Interviewer: The target is long-chain-fatty-acid--CoA ligase from an Ectothiorhodospiraceae bacterium: MTADGYTKIVDRKKDMILVSGFNVYPNEIEEVIASHPGVLECAVIGVDDAKSGEAVKAFIVRKDQNLAAEDVIKFCGTQLTAYKVPKQIEFRTGLPKTNVGKILRRELRDEKKAAAA

The starting minibinder is: SEKAAVLKALIKFHIEGDPNILLRMYEEAKRRGFDERYIRIVERVINLGREGKLTNKIFMSLLYEVLRQ

This is the structural model for those sequences.
Amino acid sequence: MTADGYTKIVDRKKDMILVSGFNVYPNEIEEVIASHPGVLECAVIGVDDAKSGEAVKAFIVRKDQNLAAEDVIKFCGTQLTAYKVPKQIEFRTGLPKTNVGKILRRELRDEKKAAAA
Amino acid sequence: SEKAAVLKALIKFHIEGDPNILLRMYEEAKRRGFDERYIRIVERVINLGREGKLTNKIFMSLLYEVLRQ
């Protein structure tokens, strides 16, 4: 039936990050970050970057309050090609979610646009 | 050498995370007439990156393919 393949492709395109023309899928980065034992949850978006057009930014809710951005970046570097490793990390106490607990990346993008304005 | 230049660009791309390093190497390699085996490997990395299919495992496999030339 029709929707399964198309839904997958469309959803990934809407959230894709373009790093100098290379496509980066937030889910791939989020899965790696979430596998770190000090991370409770995370969300990944693209942010404007003068050099690459967009760069990867991660929002992280810590399980281990001693977890530093450098620890996450180093961990990501062991599993991801470097252009996919977050350039920016912002630690938070919570992430915006739907009523059923799905993280809302659009709200994080909207926050960054409003702050830049 | 051609091999050394391609390896240097691939390694620098891997370390710095800047796809433009590969894009510039690809254009230079074509202009200078590098061995097609190297050009095809660089092109495959670029195409996989553009398609969102370039993983660290795949990248390392392609890097080793250059080493074996």

Designer: Every structure and effect here comes from computational prediction, with nothing measured in a lab.

Interviewer: Characterise the binding outcome of Lys57Arg in the binder.

Designer: Predicted binding is essentially unchanged. Neither positively charged side chain makes steady contact with the target from this spot in helix 4. The starting design remains our template, the best design so far.

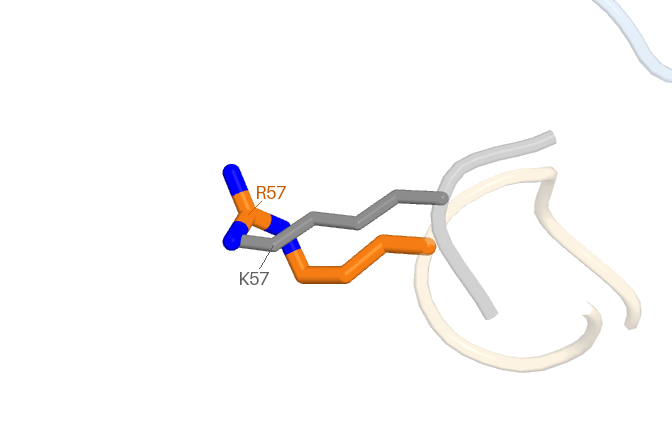
Lys57Arg, with the old side chain gray and the new one orange; target residues, blue in close-ups, are too distant to appear. Each close-up shows one of several predicted models, with close polar atoms joined by dashes; a bond that most other predictions lack is treated as absent in the text.

Interviewer: Is Phe13Ser/Val45Tyr/Ile46Trp enhancing, neutral or detrimental for affinity?

Designer: Detrimental, by prediction. In helix 1, Phe13 rests against the target's Phe22, Thr81 and Tyr83, and the small serine loses all three. Both new rings in helix 3 reach target Phe22, but apparently cannot compensate. The binder's Pro19 and Arg50 also lose some packing.

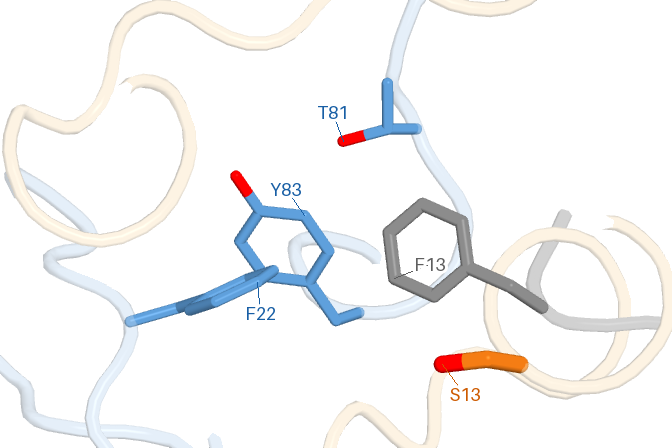
Phe13Ser with target Phe22, Thr81 and Tyr83.

Interviewer: After Gly17Arg/Pro19His/Leu23Tyr, how well does the binder bind?

Designer: Probably far less well, and the prediction cannot place it reliably. The template's Pro19, in helix 2, nestles among target Val19, Ser20, Phe22 and Tyr83. Histidine there, or arginine replacing the nearby loop glycine, may crowd that patch, though neither is tested alone.

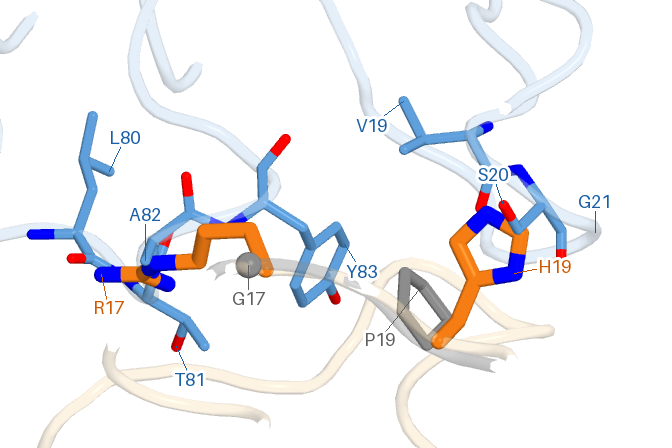
Pro19His and Gly17Arg overlaid on the template's pose, with target Val19 to Gly21 and Leu80 to Tyr83.

Interviewer: Does Asn20Gly/Gly49Arg/Leu54Pro leave binding unchanged?

Designer: No, computed binding drops sharply, with no dependable bound arrangement. The original residues hydrogen-bond to target Ser20, Asn23 and Lys84 respectively, the latter two bonds using the binder's backbone. Glycine removes the asparagine's side chain, while arginine and proline could distort that backbone, so all three bonds may be at risk.

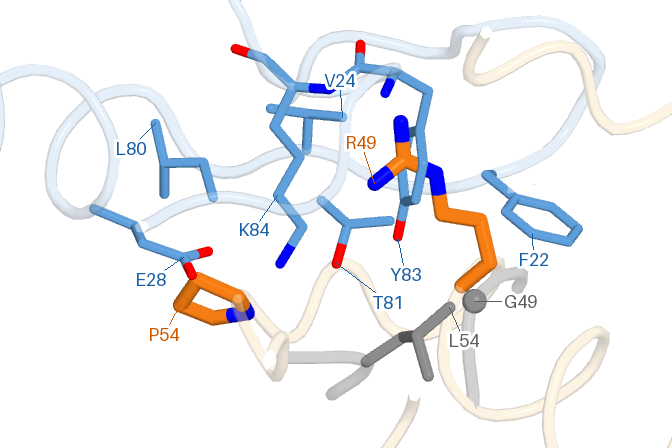
Leu54Pro and Gly49Arg overlaid on the template's pose, with target residues including Phe22, Tyr83 and Lys84.

Interviewer: What is the binding outcome of Phe13Gln/Val45Arg/Ile46Val?

Designer: Binding is predicted to be severely impaired, and the binder's placement is uncertain. In the template, Phe13 and Ile46 press against target Phe22, with Val45 at its fringe. Making this cluster polar, charged and shorter plausibly leaves a poor partner for an aromatic ring.

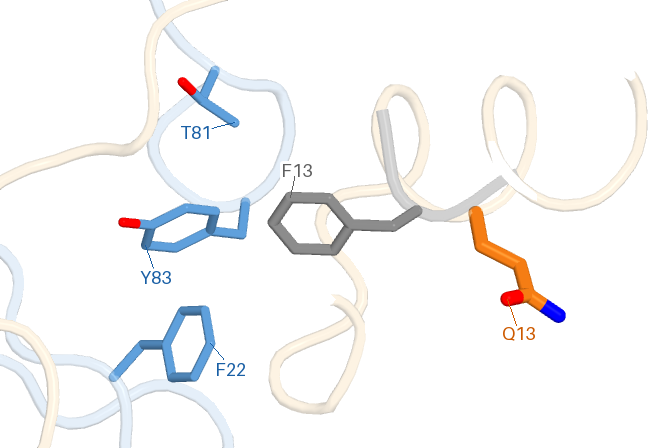
Phe13Gln overlaid on the template's pose, with target Phe22, Thr81 and Tyr83.

Interviewer: Classify the effect of Ile46Gly/Arg50His/Leu54Tyr on affinity.

Designer: It is modelled as detrimental. His50 adds a hydrogen bond to the backbone of target Gly21, and Tyr54 leans on target Thr81 instead of Tyr83. But glycine gives up Ile46's packing against target Phe22, and the salt bridge from binder Asp18 to target Lys51 disappears. The losses may outweigh the gains.

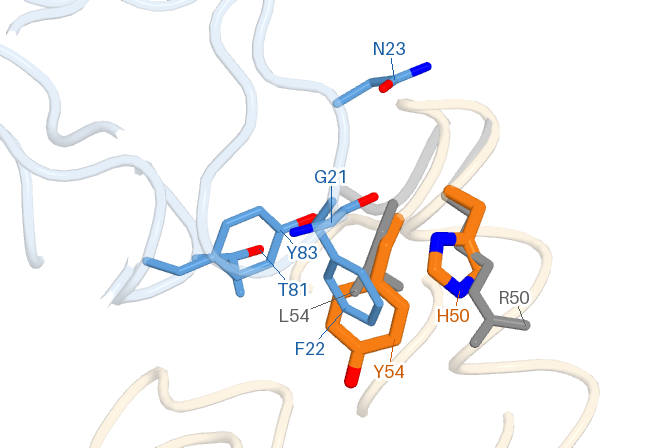
Arg50His and Leu54Tyr with target Gly21, Phe22, Asn23, Thr81 and Tyr83.

Interviewer: How well does it bind after Glu51Gln?

Designer: About as well as before, the prediction suggests. Either side chain only grazes target Asn23 and Tyr25. Binder Asp18 again loses its salt bridge to target Lys51, which implies that the bridge matters little. The template stays.

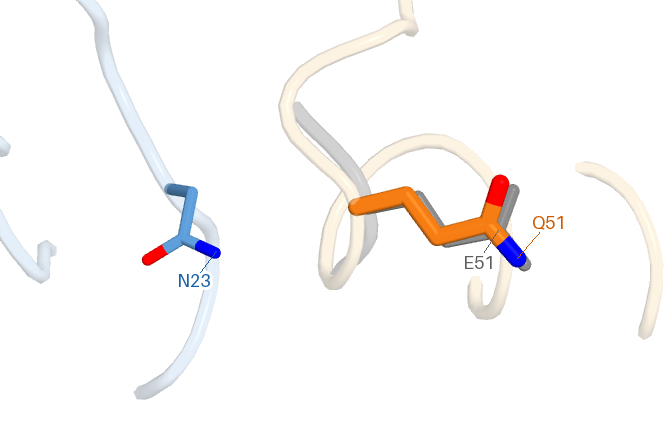
Glu51Gln with target Asn23.

Interviewer: Is binding the same with Pro19Gln/Glu51Thr/Leu54Gln?

Designer: No, it is expected to fall steeply, and no trustworthy pose emerges. Pro19 and Leu54 both offer nonpolar surfaces to target Tyr83. Flexible, polar glutamines probably substitute poorly, although their separate effects are unknown.

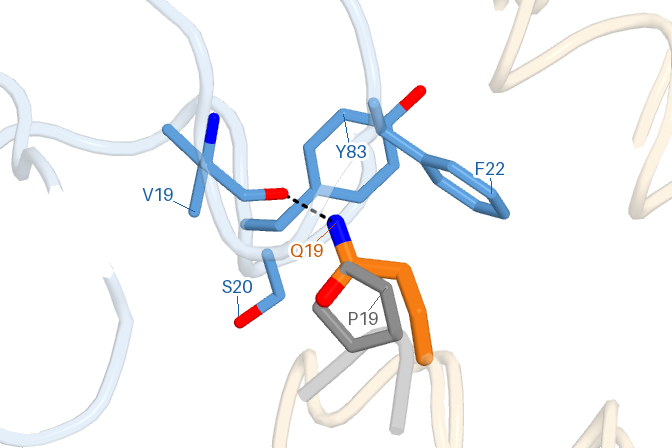
Pro19Gln with target Val19, Ser20, Phe22 and Tyr83.

Interviewer: How would you characterise Phe13Leu/Pro19Ala/Leu54Phe?

Designer: It impairs predicted binding. Leu13 no longer reaches target Thr81, and Ala19 keeps only target Phe22, which loses its packing with binder Ile46 and Arg50. Phe54 gains target Thr81 and new hydrogen bonds form elsewhere, seemingly too little in return. All three replacements are nonpolar, so shape appears to matter too.

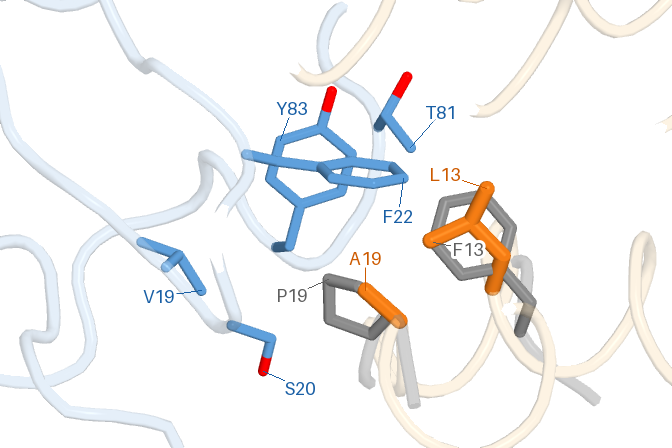
Phe13Leu and Pro19Ala with target Val19, Ser20, Phe22, Thr81 and Tyr83.

Interviewer: Is Leu23Tyr alone enhancing, neutral or detrimental?

Designer: Enhancing, in the prediction, and this variant becomes the template. Leucine in helix 2 merely brushes target Ser20. Tyrosine hydrogen-bonds to that residue's backbone and sets its ring against target Phe22, a pairing that seems to suit this partly polar, partly aromatic patch. Binder Leu22 also meets that phenylalanine, and Asn56 adds a hydrogen bond to target Thr81, while Pro19 and Ile46 shed some packing. The earlier setback involving Leu23Tyr therefore probably stems from its companion mutations.

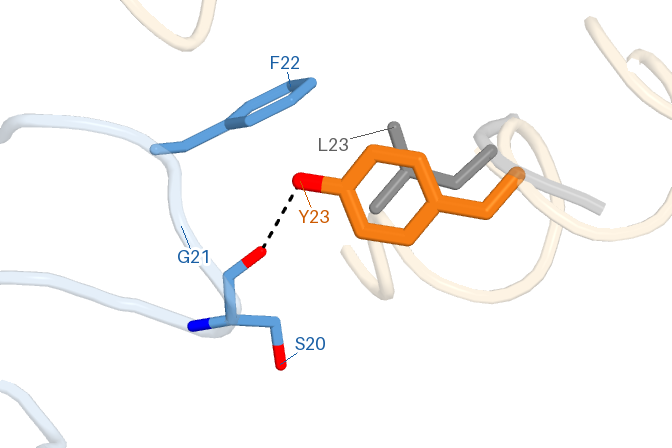
Leu23Tyr with target Ser20, Gly21 and Phe22.

Interviewer: After Gly49Val/Leu54Tyr/Thr55Asn, how well does it bind?

Designer: Probably much less well, with no convincing complex predicted. Gly49 bonds backbone to backbone with target Asn23, a close approach that branched valine could obstruct. The loop mutations might also disturb Leu54's backbone bond to target Lys84, so the cause remains open.

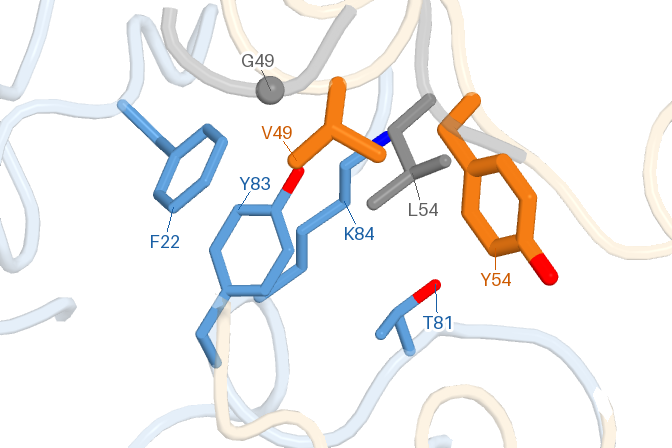
Gly49Val and Leu54Tyr with target Phe22, Thr81, Tyr83 and Lys84.

Interviewer: Does Glu36Arg/Lys53Arg/Asn56Leu leave binding unchanged?

Designer: No, predicted binding goes up, and all three mutations join the template. In helix 4, Asn56's hydrogen bonds to target Thr81 give way to leucine packing along target Gln79, Leu80 and Thr81. Binder Leu54 regains target Tyr83, while Phe13 loses target Thr81. Positions 36 and 53 make no lasting contact before or after, so the leucine's broader fit is the likeliest explanation, though no variant isolates it.

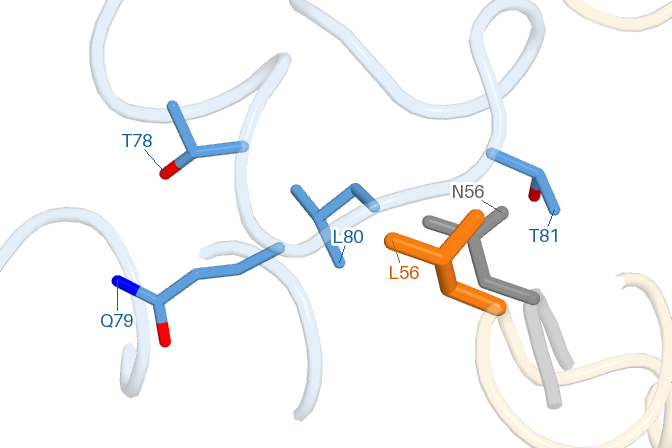
Asn56Leu with target Thr78, Gln79, Leu80 and Thr81.

Interviewer: Describe the binding outcome of His14Tyr.

Designer: Computed binding is about the same. Both rings only skim target Ala82 from helix 1, so the larger one seems to find nothing more to hold. The template keeps histidine.

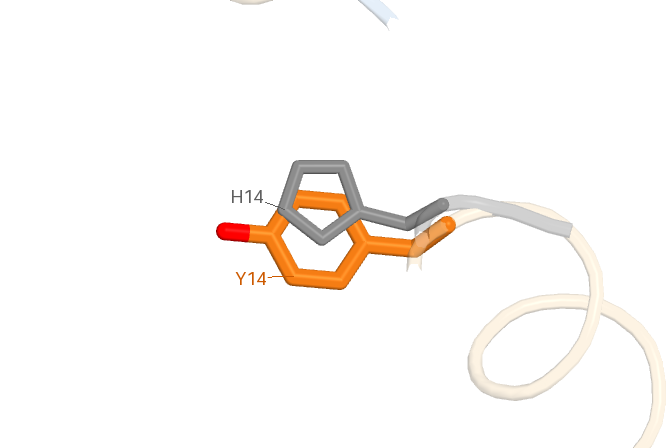
His14Tyr, with no target residue near enough to draw.

Interviewer: How do you classify His14Asp/Tyr26Leu/Val45Ile?

Designer: As enhancing predicted affinity, making this the new template. The contacts do not explain why. Position 14 still skims target Ala82, position 45 still grazes target Phe22, and position 26 has no steady partner on the target.

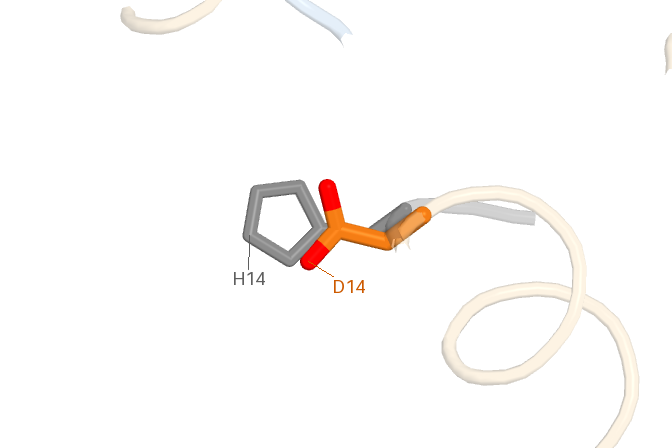
His14Asp, with no target residue within drawing range.

Interviewer: With Asp14Pro/Asn20Gln/Ile46Lys, how well does it bind?

Designer: Far less well, according to the prediction. The longer glutamine loses Asn20's hydrogen bond to target Ser20, and lysine hardly reaches target Phe22, where Ile46 packs in the current template. Proline leaves the faint contact with target Ala82 as it is, but may strain helix 1.

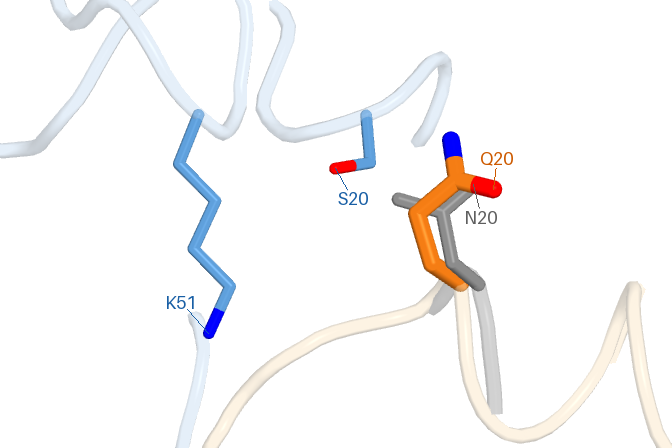
Asn20Gln with target Ser20 and Lys51.

Interviewer: Does binding stay level with Arg50His/Arg53Asp/Leu54Ile?

Designer: No, modelled binding goes down a long way, for no reason evident in the contacts. His50 retains target Phe22 and Asn23, while Ile54 retains target Tyr83 and Lys84 and adds Phe22 and Thr81. Losing two arginines and adding an aspartate makes the binder more negative, which might matter.

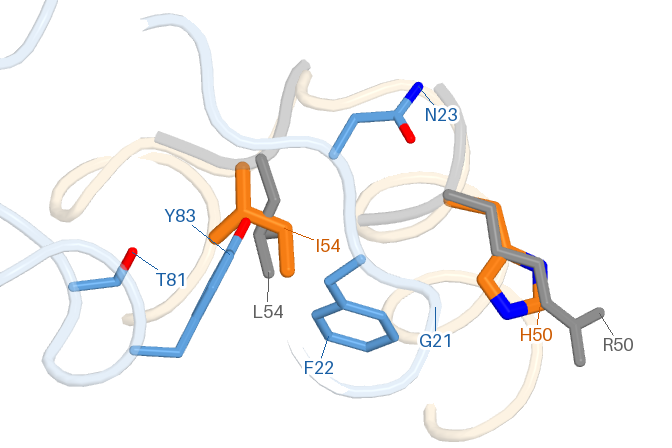
Leu54Ile and Arg50His with target Gly21, Phe22, Asn23, Thr81 and Tyr83.

Interviewer: Characterise the outcome of Phe13Leu/Asp14Trp/Ile46Met.

Designer: Greatly impaired binding is predicted. Leu13 loses the phenylalanine's packing against target Phe22 and Tyr83, Met46 scarcely meets target Phe22, and Trp14 stays peripheral despite its bulk. Binder Pro19 and Phe59 pick up target Tyr83 and Thr81 respectively, but that apparently cannot offset the looser grip on target Phe22.

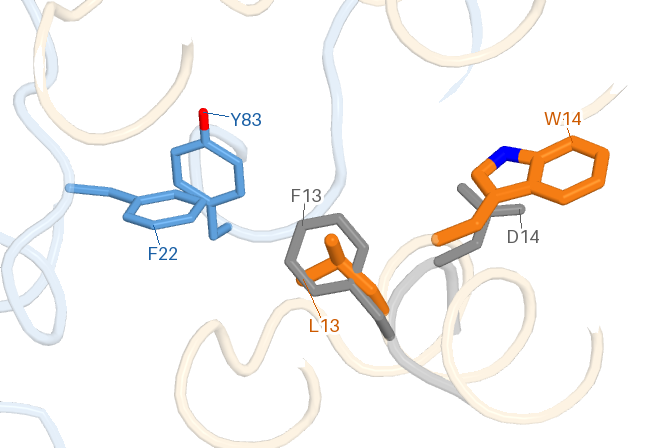
Phe13Leu and Asp14Trp with target Phe22 and Tyr83.

Interviewer: Would you call Asp18Gln/Tyr23Gln/Ile46Trp enhancing, neutral or detrimental?

Designer: Strongly detrimental to computed affinity. Gln23 loses both the tyrosine's bond to the backbone of target Ser20 and its packing against target Phe22. Binder Asn20 lets go of that serine too. Gln18 reaches target Lys51 and Trp46 still meets target Phe22, so the losses along helix 2 are a plausible cause.

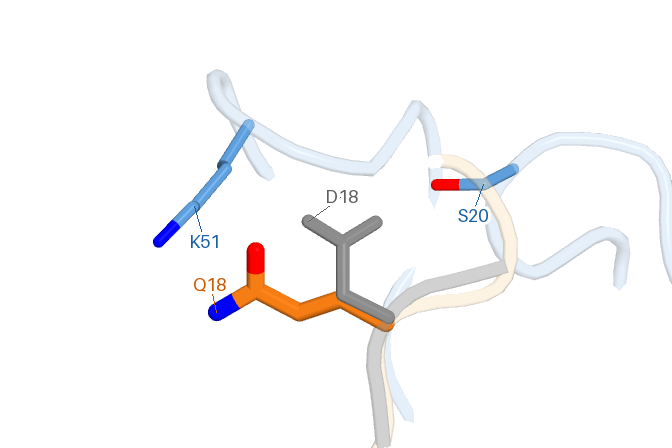
Asp18Gln with target Ser20 and Lys51.

Interviewer: Which design is best overall?

Designer: The template carrying His14Asp/Leu23Tyr/Tyr26Leu/Glu36Arg/Val45Ile/Lys53Arg/Asn56Leu. It is predicted to bind far better than the starting design, with a confidently modelled interface. Its sequence is: SEKAAVLKALIKFDIEGDPNILYRMLEEAKRRGFDRRYIRIVERIINLGREGRLTLKIFMSLLYEVLRQ

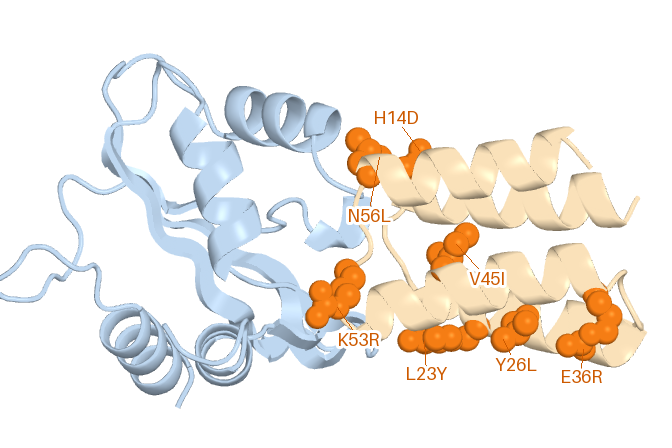
The final complex, with the target pale blue, the binder pale orange and side chains that differ from the start as orange spheres.

Interviewer: What does this target want from a binder?

Designer: The predictions favor a close nonpolar fit around the target's Phe22 and Tyr83. The binder supplies it with an aromatic Phe13, a compact Pro19 and aliphatic Leu22, Ile46 and Leu54. Tyrosine at binder position 23, combining a ring with a hydrogen-bonding hydroxyl, is the only gain traced to a single mutation. Leucine at 56, lying along target Gln79 to Thr81, also appears favored.

Around that packing, they favor keeping Asn20's hydrogen bond to target Ser20, along with the backbone bonds from Gly49 and Arg50 to target Asn23 and from Leu54 to target Lys84. Conservative swaps at binder positions 51 and 57 make little difference.

They disfavor variants that shrink Phe13, replace Pro19 or Ile46, add a side chain at Gly49 or exchange Leu54, even for another nonpolar residue. Those warnings come from combined mutations, so they argue for preserving the cluster as a whole more firmly than for any one residue.